# Minibinder mutations against ferrous iron transport protein A

The target was bacterial ferrous iron transport protein A.

Target sequence: MESVMKLSECRSGDIVLITEIDSHVSGTLRLRELGVLEGVDLKVIKSSNPMLLHVNESRIALDRELAAAISVNYMVSASGNQTC

Starting binder: SKEEEIEDAADILEVLKNLAKMMEDGKDVSGIVSVENLIDAFKEAVGGDEEAREALEKIKEEAEDDREMLEGAAEVIEKYLEEMEEENQ

Co-folded model of the target and the binder:
């Protein structure tokens, strides 16, 4: 039993690996077209609504509701050694 | 702090430019973000600069589509950054 962390729960400066994207949610096809898909890492530039992200050498914004459909694992947290 | 405000605005500008570029390339970004909500969030990022805030609101009212809205907002944020850098000198 693993705790699933969503991109919407990440804080500014976090670097995460995308593990799953809920295909049931509207907008996920557009995410894939923009290079946001399972296995891709990204950096949370600003944990706001919309969220600002750095992915594939580009910066994008996405609604926090859509970020809640993206499952991630931490690669680097903004500071400290806190683990989930 | 002023450095955080400048960095926030620079991050926003890069996002706006990249999203506009994506739309120019035929990619529809409206499926991942509400452009109107994005501009509203950027009004908060320009702090108390009422001229910038009014410019962003005017763009929301006058733009014909999301691409025009993104391009207009980028110009406002770019001007805001130039003013912030001048005040630092």
């Amino acid at each position: 039993m693993e705790s699933v962390m969503k991109l919407s729960e990440c804080r500014s400066g976090d670097i995460v690996l995308i593990t799953e994207i809920d295909s049931h949610v509207s907008g996920t096809l557009r995410l894939r077209e923009l290079g946001v898909l399972e296995g891709v890492d990204l950096k949370v530039i600003k944990s706001s609504n919309p969220m600002l992200l750095h992915v594939n050498e580009s910066r994008i914004a996405l609604d926090r509701e859509l970020a809640a459909a993206i499952s991630v694992n931490y690669m680097v947290s903004a500071s400290g050694n806190q683990t989930c | 702090s002023k450095e955080e405000e400048i960095e926030d605005a620079a991050d926003i500008l890069e996002v706006l430019k990249n999203l506009a570029k994506m739309m120019e390339d035929g990619k529809d970004v409206s499926g991942i973000v509400s452009v109107e909500n994005l501009i509203d969030a950027f009004k908060e990022a320009v702090g108390g600069d009422e001229e910038a805030r009014e410019a962003l609101e005017k763009i929301k009212e006058e733009a014909e589509d999301d691409r025009e809205m993104l391009e207009g907002a980028a110009e406002v944020i770019e001007k805001y950054l130039e003013e912030m850098e001048e005040e630092n000198q």

All structures and binding outcomes here were computed, and none was measured.

## Glu14Arg, Val15Leu, Leu38Phe and Ala41Ser

In predicted binding, these mutations made the binder far inferior to the starting design, which remained the reference. Binder Val15 had nestled among the target's Leu52, Arg59, Ile60 and Ala61, and binder Leu38 against Pro50 and Ala61. The candidate could not be placed reliably. Larger side chains may have crowded these sites, and Arg14 may have repelled target Arg59.

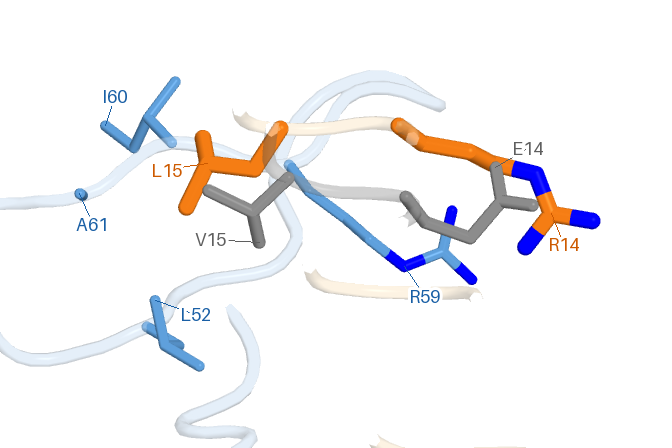
Val15Leu and Glu14Arg near target Leu52, Arg59, Ile60 and Ala61, with old side chains gray, new ones orange and target residues blue. In every panel, a dashed line is a polar contact in that particular model; only those that persist from model to model count as bonds in the text.

## Asp8Leu, Gly31Glu, Ile32Tyr and Phe42Ala

For this candidate, predicted binding was higher, and it became the reference. Glu31 formed a salt bridge with target Arg30, which glycine had only brushed. Tyr32 kept isoleucine's contacts with target Arg30 and Leu34 and its backbone hydrogen bond to Asp63, while exchanging Leu31 and Leu66 for Leu62. Leu8 traded a salt bridge with target Lys46 for packing, and position 42 stayed off the interface. The new charge pair plausibly helped, though it was not tested alone.

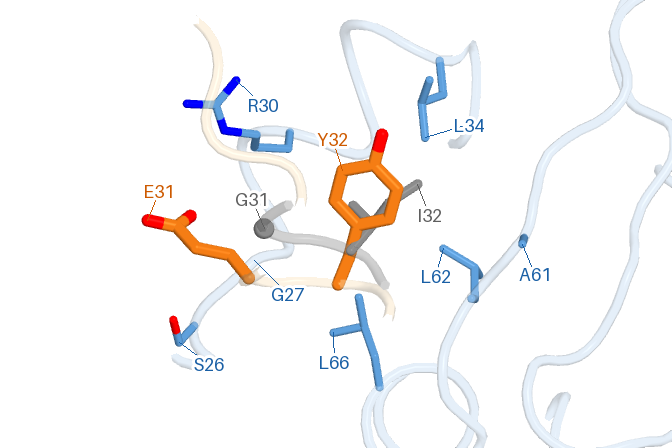
Ile32Tyr and Gly31Glu near target Arg30, Leu34, Leu62 and Leu66.

## Asn18Ser and Leu38Lys

This pair showed a large loss in predicted affinity and gave no dependable complex. Binder Asn18 had hydrogen-bonded to the backbone of target Arg59, and Leu38 had rested against target Pro50. Serine may have been too short for that bond, while lysine would have brought charge to a nonpolar contact.

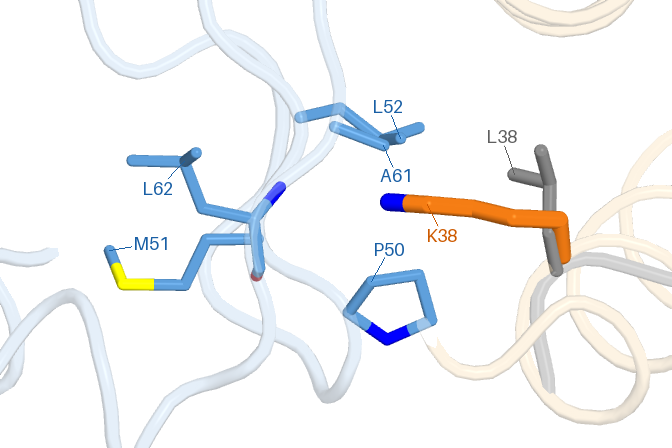
Leu38Lys, overlaid on the reference pose, near target Pro50, Leu52 and Ala61.

## Ile12Leu, Lys27Glu and Asn37Ala

Together these were predicted to be neutral for binding, and the reference stood. Leu12 preserved the contact with target Leu52, and Ala37, like asparagine, merely grazed target Asn49 and Pro50. Glu27 put a like charge beside target Glu33, where lysine had made contact, but any cost was apparently small or offset.

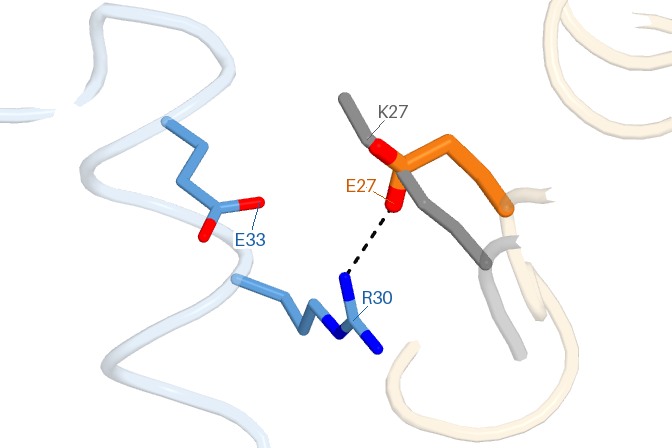
Lys27Glu near target Arg30 and Glu33.

## Glu14Lys, Val15Leu, Asp28Glu and Glu31Asp

This candidate was predicted to bind less strongly than the reference and was dropped. Lys14 placed a positive charge beside target Arg59, and binder Asn18 lost its hydrogen bond to that residue's backbone. Leu15 added contact with target Leu52, Asp31 kept the salt bridge to target Arg30, and position 28 remained marginal. Disturbance around Arg59 seemed the likeliest cause.

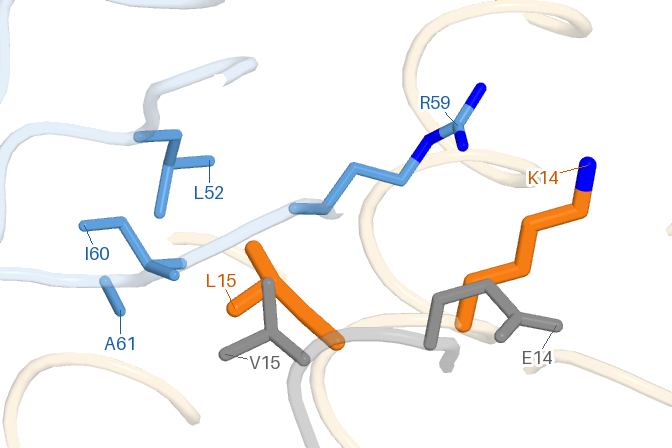
Val15Leu and Glu14Lys near target Leu52, Arg59, Ile60 and Ala61.

## Leu8Glu, Val33Arg and Ser34Asn

The prediction here was severely impaired binding, with no trustworthy pose. Binder Val33 had sat against target Pro50 and Ala61, a nonpolar spot that probably could not house a long, charged arginine. Effects on Leu8's contact with target Lys46 and Ser34's backbone bond to target Asp63 could not be separated from this.

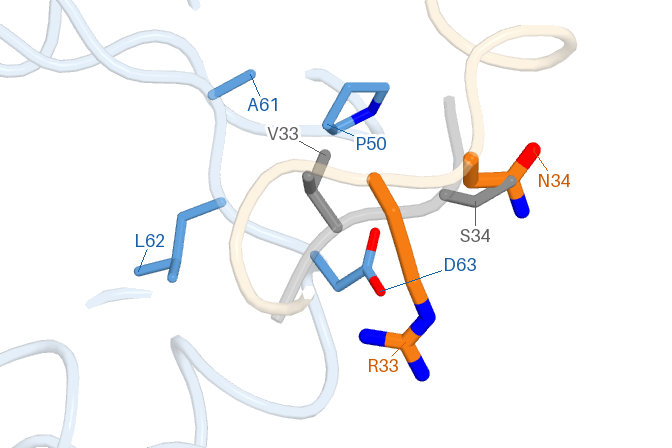
Val33Arg and Ser34Asn near target Pro50, Ala61, Leu62 and Asp63.

## Met22Gln and Val46Ala

In modelled binding, these mutations made the binder superior to the reference, and both were carried forward. In the binder's first helix, Met22 had leaned on target Leu34, whereas Gln22 hydrogen-bonded to target Arg30, a natural partner for an amide oxygen. Binder Tyr32 lost contact with target Leu62. Position 46 made no lasting contact, so Gln22 was the more direct explanation, though an indirect effect of Ala46 remained possible.

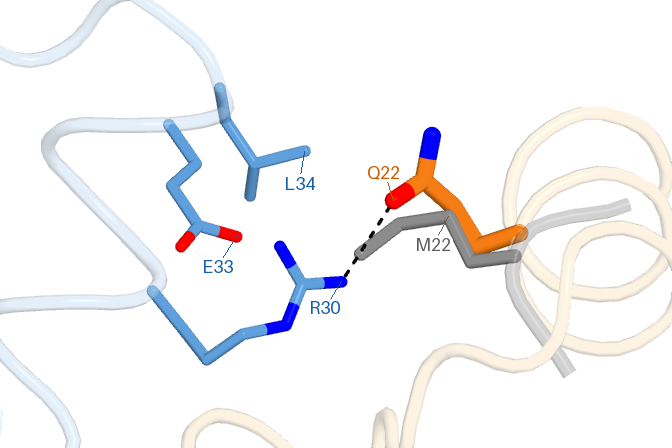
Met22Gln near target Arg30, Glu33 and Leu34.

## Gln22Phe, Glu31Lys and Ser34Gly

For this combination, predicted binding was much lower. Phe22 returned to target Leu34 and gave up the hydrogen bond to Arg30, while Lys31 forfeited the salt bridge to the same arginine. Gly34 kept the backbone bond to target Asp63. New hydrogen bonds from binder Tyr32 to target Glu33 and the Arg30 backbone apparently did not compensate.

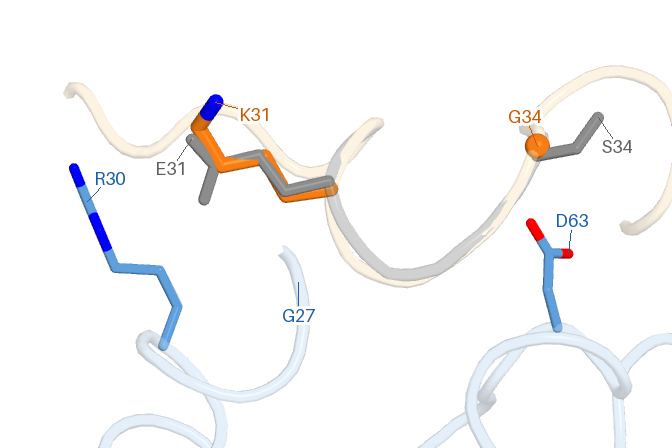
Glu31Lys and Ser34Gly near target Gly27, Arg30 and Asp63.

## Val33Met and Leu38Trp

This variant suffered a steep loss in computed affinity, and its placement was uncertain. Both binder residues had met target Pro50, with Val33 also touching Ala61 and Leu62. The replacements were hydrophobic but larger, suggesting that fit mattered here as well as polarity.

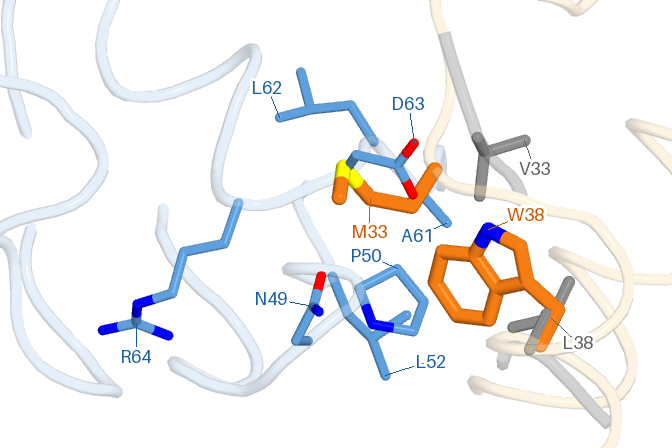
Val33Met and Leu38Trp, overlaid on the reference pose, near target Pro50, Leu52, Ala61 and Leu62.

## Leu8Phe, Glu14Val, Lys27Arg and Asp28Glu

These changes were expected to be detrimental to binding. Phe8 made fuller contact with target Lys46 and Leu52 than leucine had, but binder Asp11 lost its packing against target Ile45 and Arg59. Val14 still touched Arg59 without offering a complementary charge, Arg27 lost lysine's contact with target Arg30, and position 28 stayed peripheral. The gain at position 8 may have been outweighed by these losses.

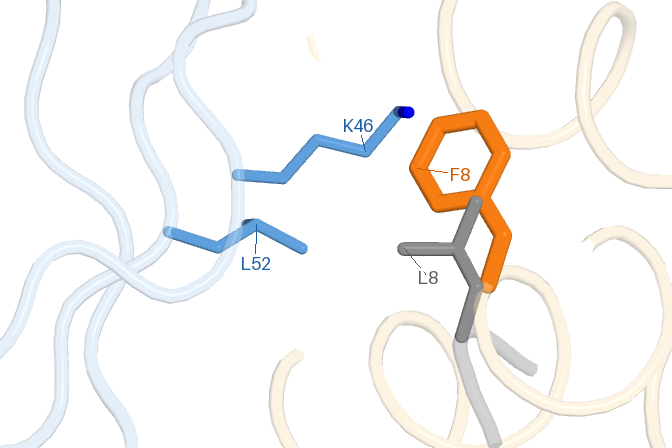
Leu8Phe near target Lys46 and Leu52.

## Val15Leu, Asp28Phe and Tyr32Glu

This candidate was predicted to bind far less strongly, and no convincing complex emerged. Glu32 removed the binder's aromatic ring from target Arg30 and Leu34, potentially putting a charge among nonpolar side chains. Leu15 had been compatible with a pose earlier and Asp28 had hardly reached the target, making Tyr32Glu the main suspect.

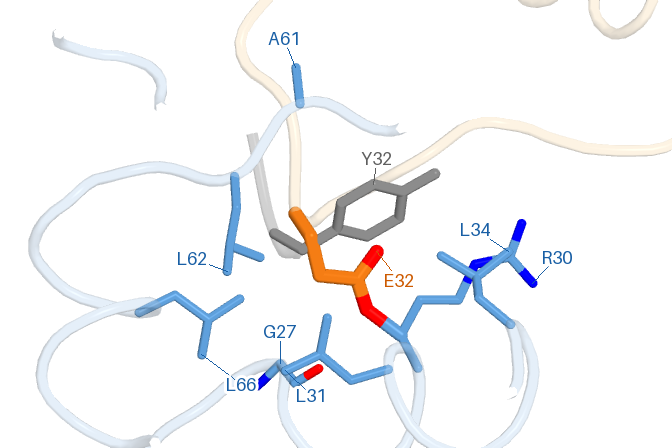
Tyr32Glu near target Arg30, Leu31, Leu34 and Leu62.

## Val15Gln and Glu31Thr

Modelling of this pair indicated greatly impaired binding. Gln15 hydrogen-bonded to the backbone of target Ala61 but lost valine's contact with Arg59. The short, neutral Thr31 could not form the salt bridge to target Arg30. The new hydrogen bond apparently fell well short of replacing the lost packing and charge pairing.

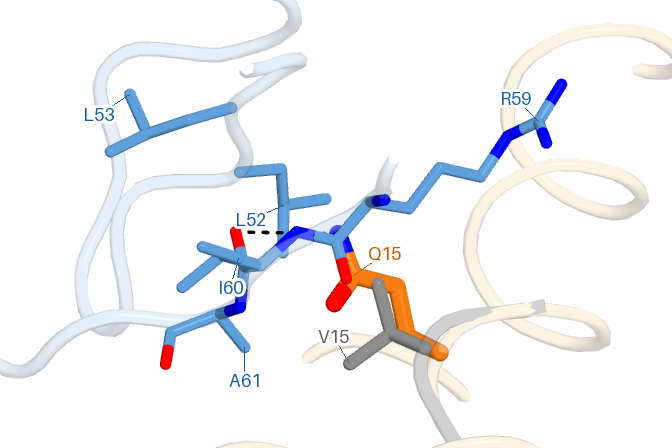
Val15Gln near target Leu52, Arg59, Ile60 and Ala61.

## Ile12Asn, Glu14Lys and Ser34Ala

In computed binding, these mutations left the binder far inferior to the reference. Polar Asn12 scarcely reached target Leu52, which isoleucine had covered, and Lys14 again faced the like charge of target Arg59. Ala34 retained the backbone bond to target Asp63, so the first two mutations seemed the likelier causes.

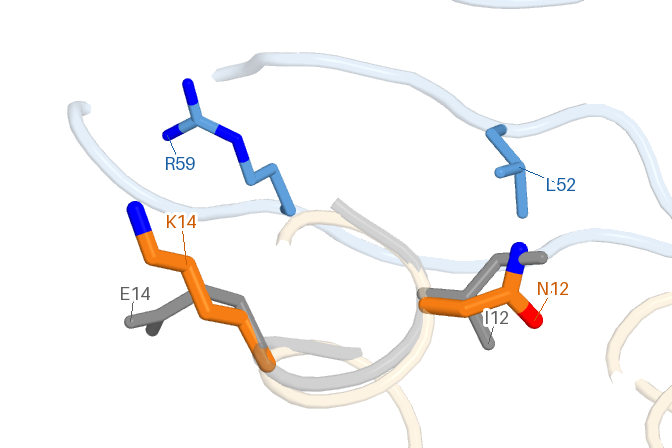
Glu14Lys and Ile12Asn near target Leu52 and Arg59.

## Glu31Gln, Tyr32Pro, Asn37Met and Leu38Arg

For this set, expected binding was far lower, and the pose was unresolved. Proline lacks an amide hydrogen and restricts the chain, so Pro32 may have disrupted the backbone pairing with target Asp63. Gln31 also removed the charge facing target Arg30, and Arg38 replaced a nonpolar partner of target Pro50. Asn37 had been only marginally involved.

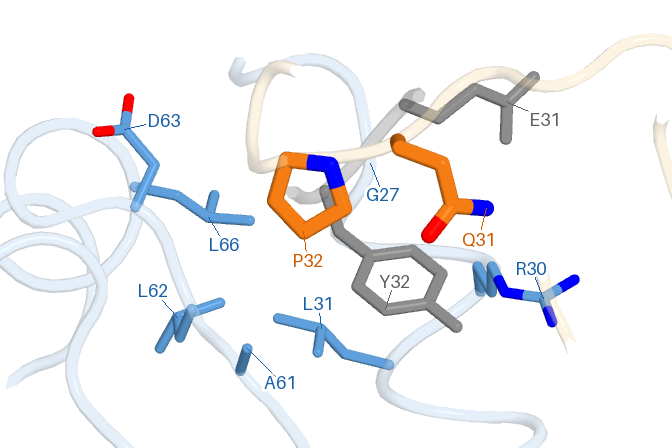
Tyr32Pro and Glu31Gln near target Arg30, Leu31, Leu62 and Asp63.

## Lys2Glu, Glu31Gly, Tyr32Ala and Ala42Phe

This variant showed a heavy loss in predicted affinity and could not be positioned with confidence. Binder positions 2 and 42 had been off the interface. The loss more plausibly came from stripping the loop of both its salt bridge to target Arg30 and its ring against Arg30 and Leu34.

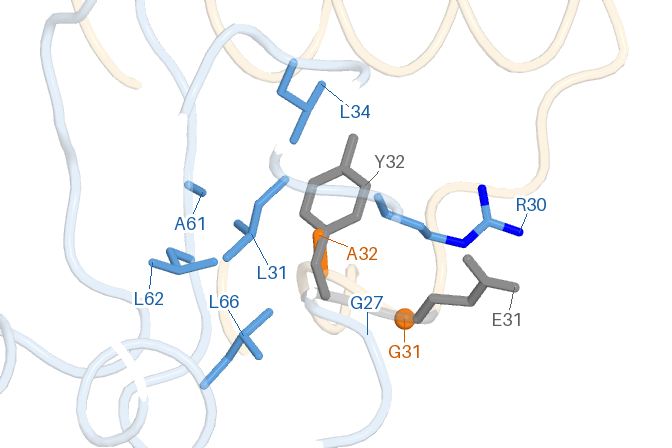
Tyr32Ala and Glu31Gly near target Arg30, Leu31 and Leu34.

## Gln22Met, Lys27Glu, Asn37Ala and Ile77Leu

This combination was predicted to be detrimental relative to the reference. Met22 swapped the hydrogen bond to target Arg30 for its old contact with Leu34, and Glu27 left Arg30 to lie near target Glu33. Lys27Glu and Asn37Ala had appeared in a neutral candidate, and position 77 was away from the interface, which cast suspicion on the reversal at position 22.

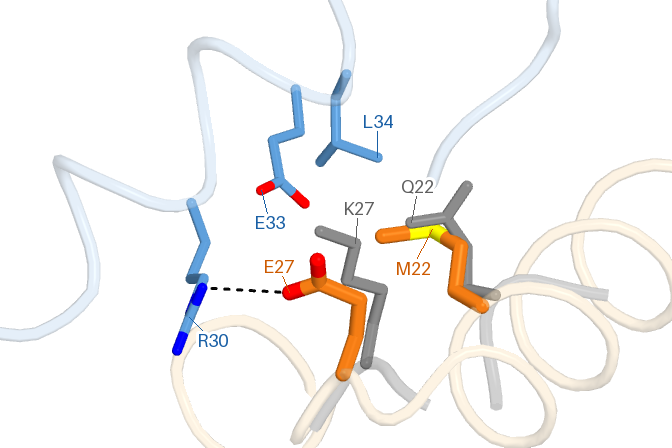
Lys27Glu and Gln22Met near target Arg30, Glu33 and Leu34.

## Leu8Lys and Ile12Leu

This candidate was expected to bind much less strongly. Lys8 lay against target Lys46, Leu12 lost contact with target Leu52, and binder Lys27 came close to the like charge of target Arg30. Leu12 had held its contact in an earlier candidate, so the added positive charge may have unsettled the helix, though the contacts did not fully explain so large a drop.

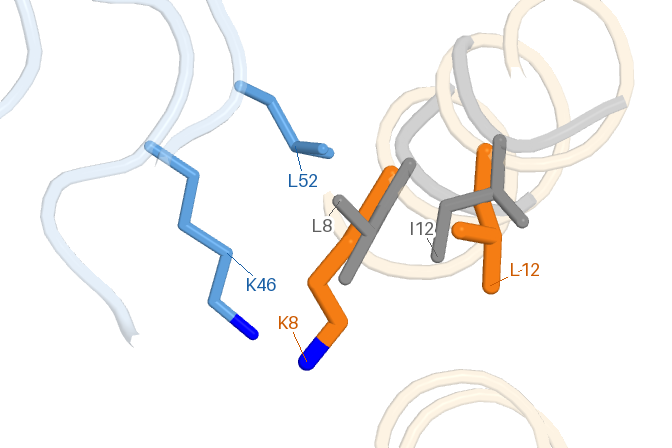
Leu8Lys and Ile12Leu near target Lys46 and Leu52.

## Lys27Val, Ala41Leu and Ala45Val

The prediction for these mutations was improved binding, and the candidate became the reference. In the binder's second helix, Ala41 had only skimmed target Pro50, whereas Leu41 reached Lys46, Ser48, Pro50 and Leu52. Val27 kept the contact with target Arg30 without a positive charge, and Val45 made no lasting contact. Filling the space at position 41 was the most plausible contribution, although it was not isolated.

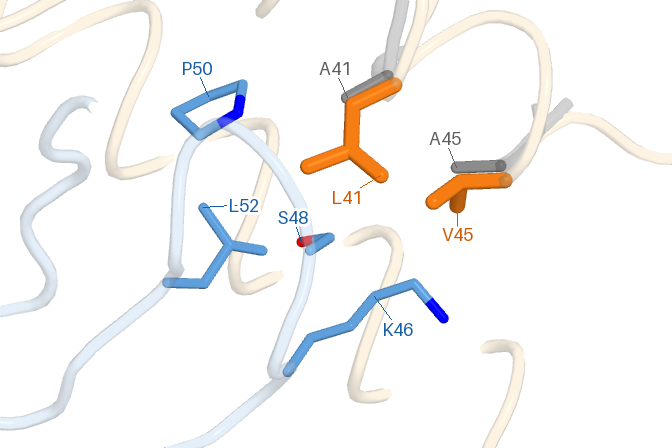
Ala41Leu and Ala45Val near target Lys46, Ser48, Pro50 and Leu52.

## The final design and what the target favored

That last candidate was the best overall, with a confidently modelled interface and far better predicted binding than the start. It carried Asp8Leu, Met22Gln, Lys27Val, Gly31Glu, Ile32Tyr, Ala41Leu, Phe42Ala, Ala45Val and Val46Ala.

Final binder: SKEEEIELAADILEVLKNLAKQMEDGVDVSEYVSVENLIDLAKEVAGGDEEAREALEKIKEEAEDDREMLEGAAEVIEKYLEEMEEENQ

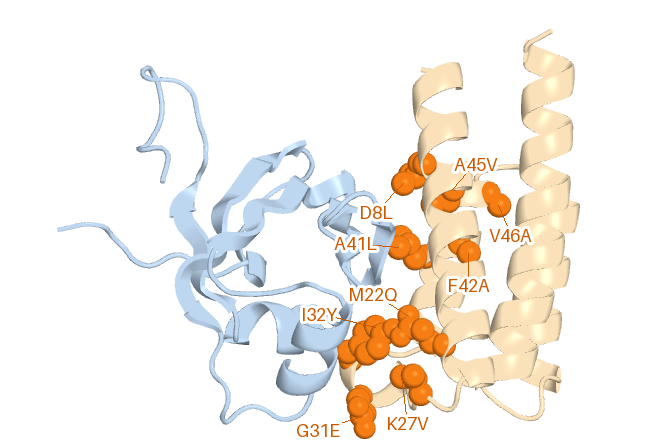
The final complex, with the target pale blue, the binder pale orange and side chains that differ from the start as orange spheres.

The predictions favored acidic partners for the target's arginines: binder Asp11 and Glu14 for Arg59, and Glu31 for Arg30. They also favored glutamine at binder position 22, although its hydrogen bond was not evident in the final model.

Along the target's strands and the loop around Pro50, they favored moderately sized aliphatic side chains: binder Leu8, Ile12, Val15, Val33, Leu38 and Leu41. Binder position 32 suited a large hydrophobic or aromatic residue against target Arg30 and Leu34, with the backbone at positions 32 and 34 free to hydrogen-bond to target Asp63.

Since mutations always came in groups, each preference remained an inference. The predictions argued against positive charge at binder positions 8, 14 and 31, polar residues at 12 and 15, extra bulk or charge at 33 and 38, and alanine, glutamate or proline at 32.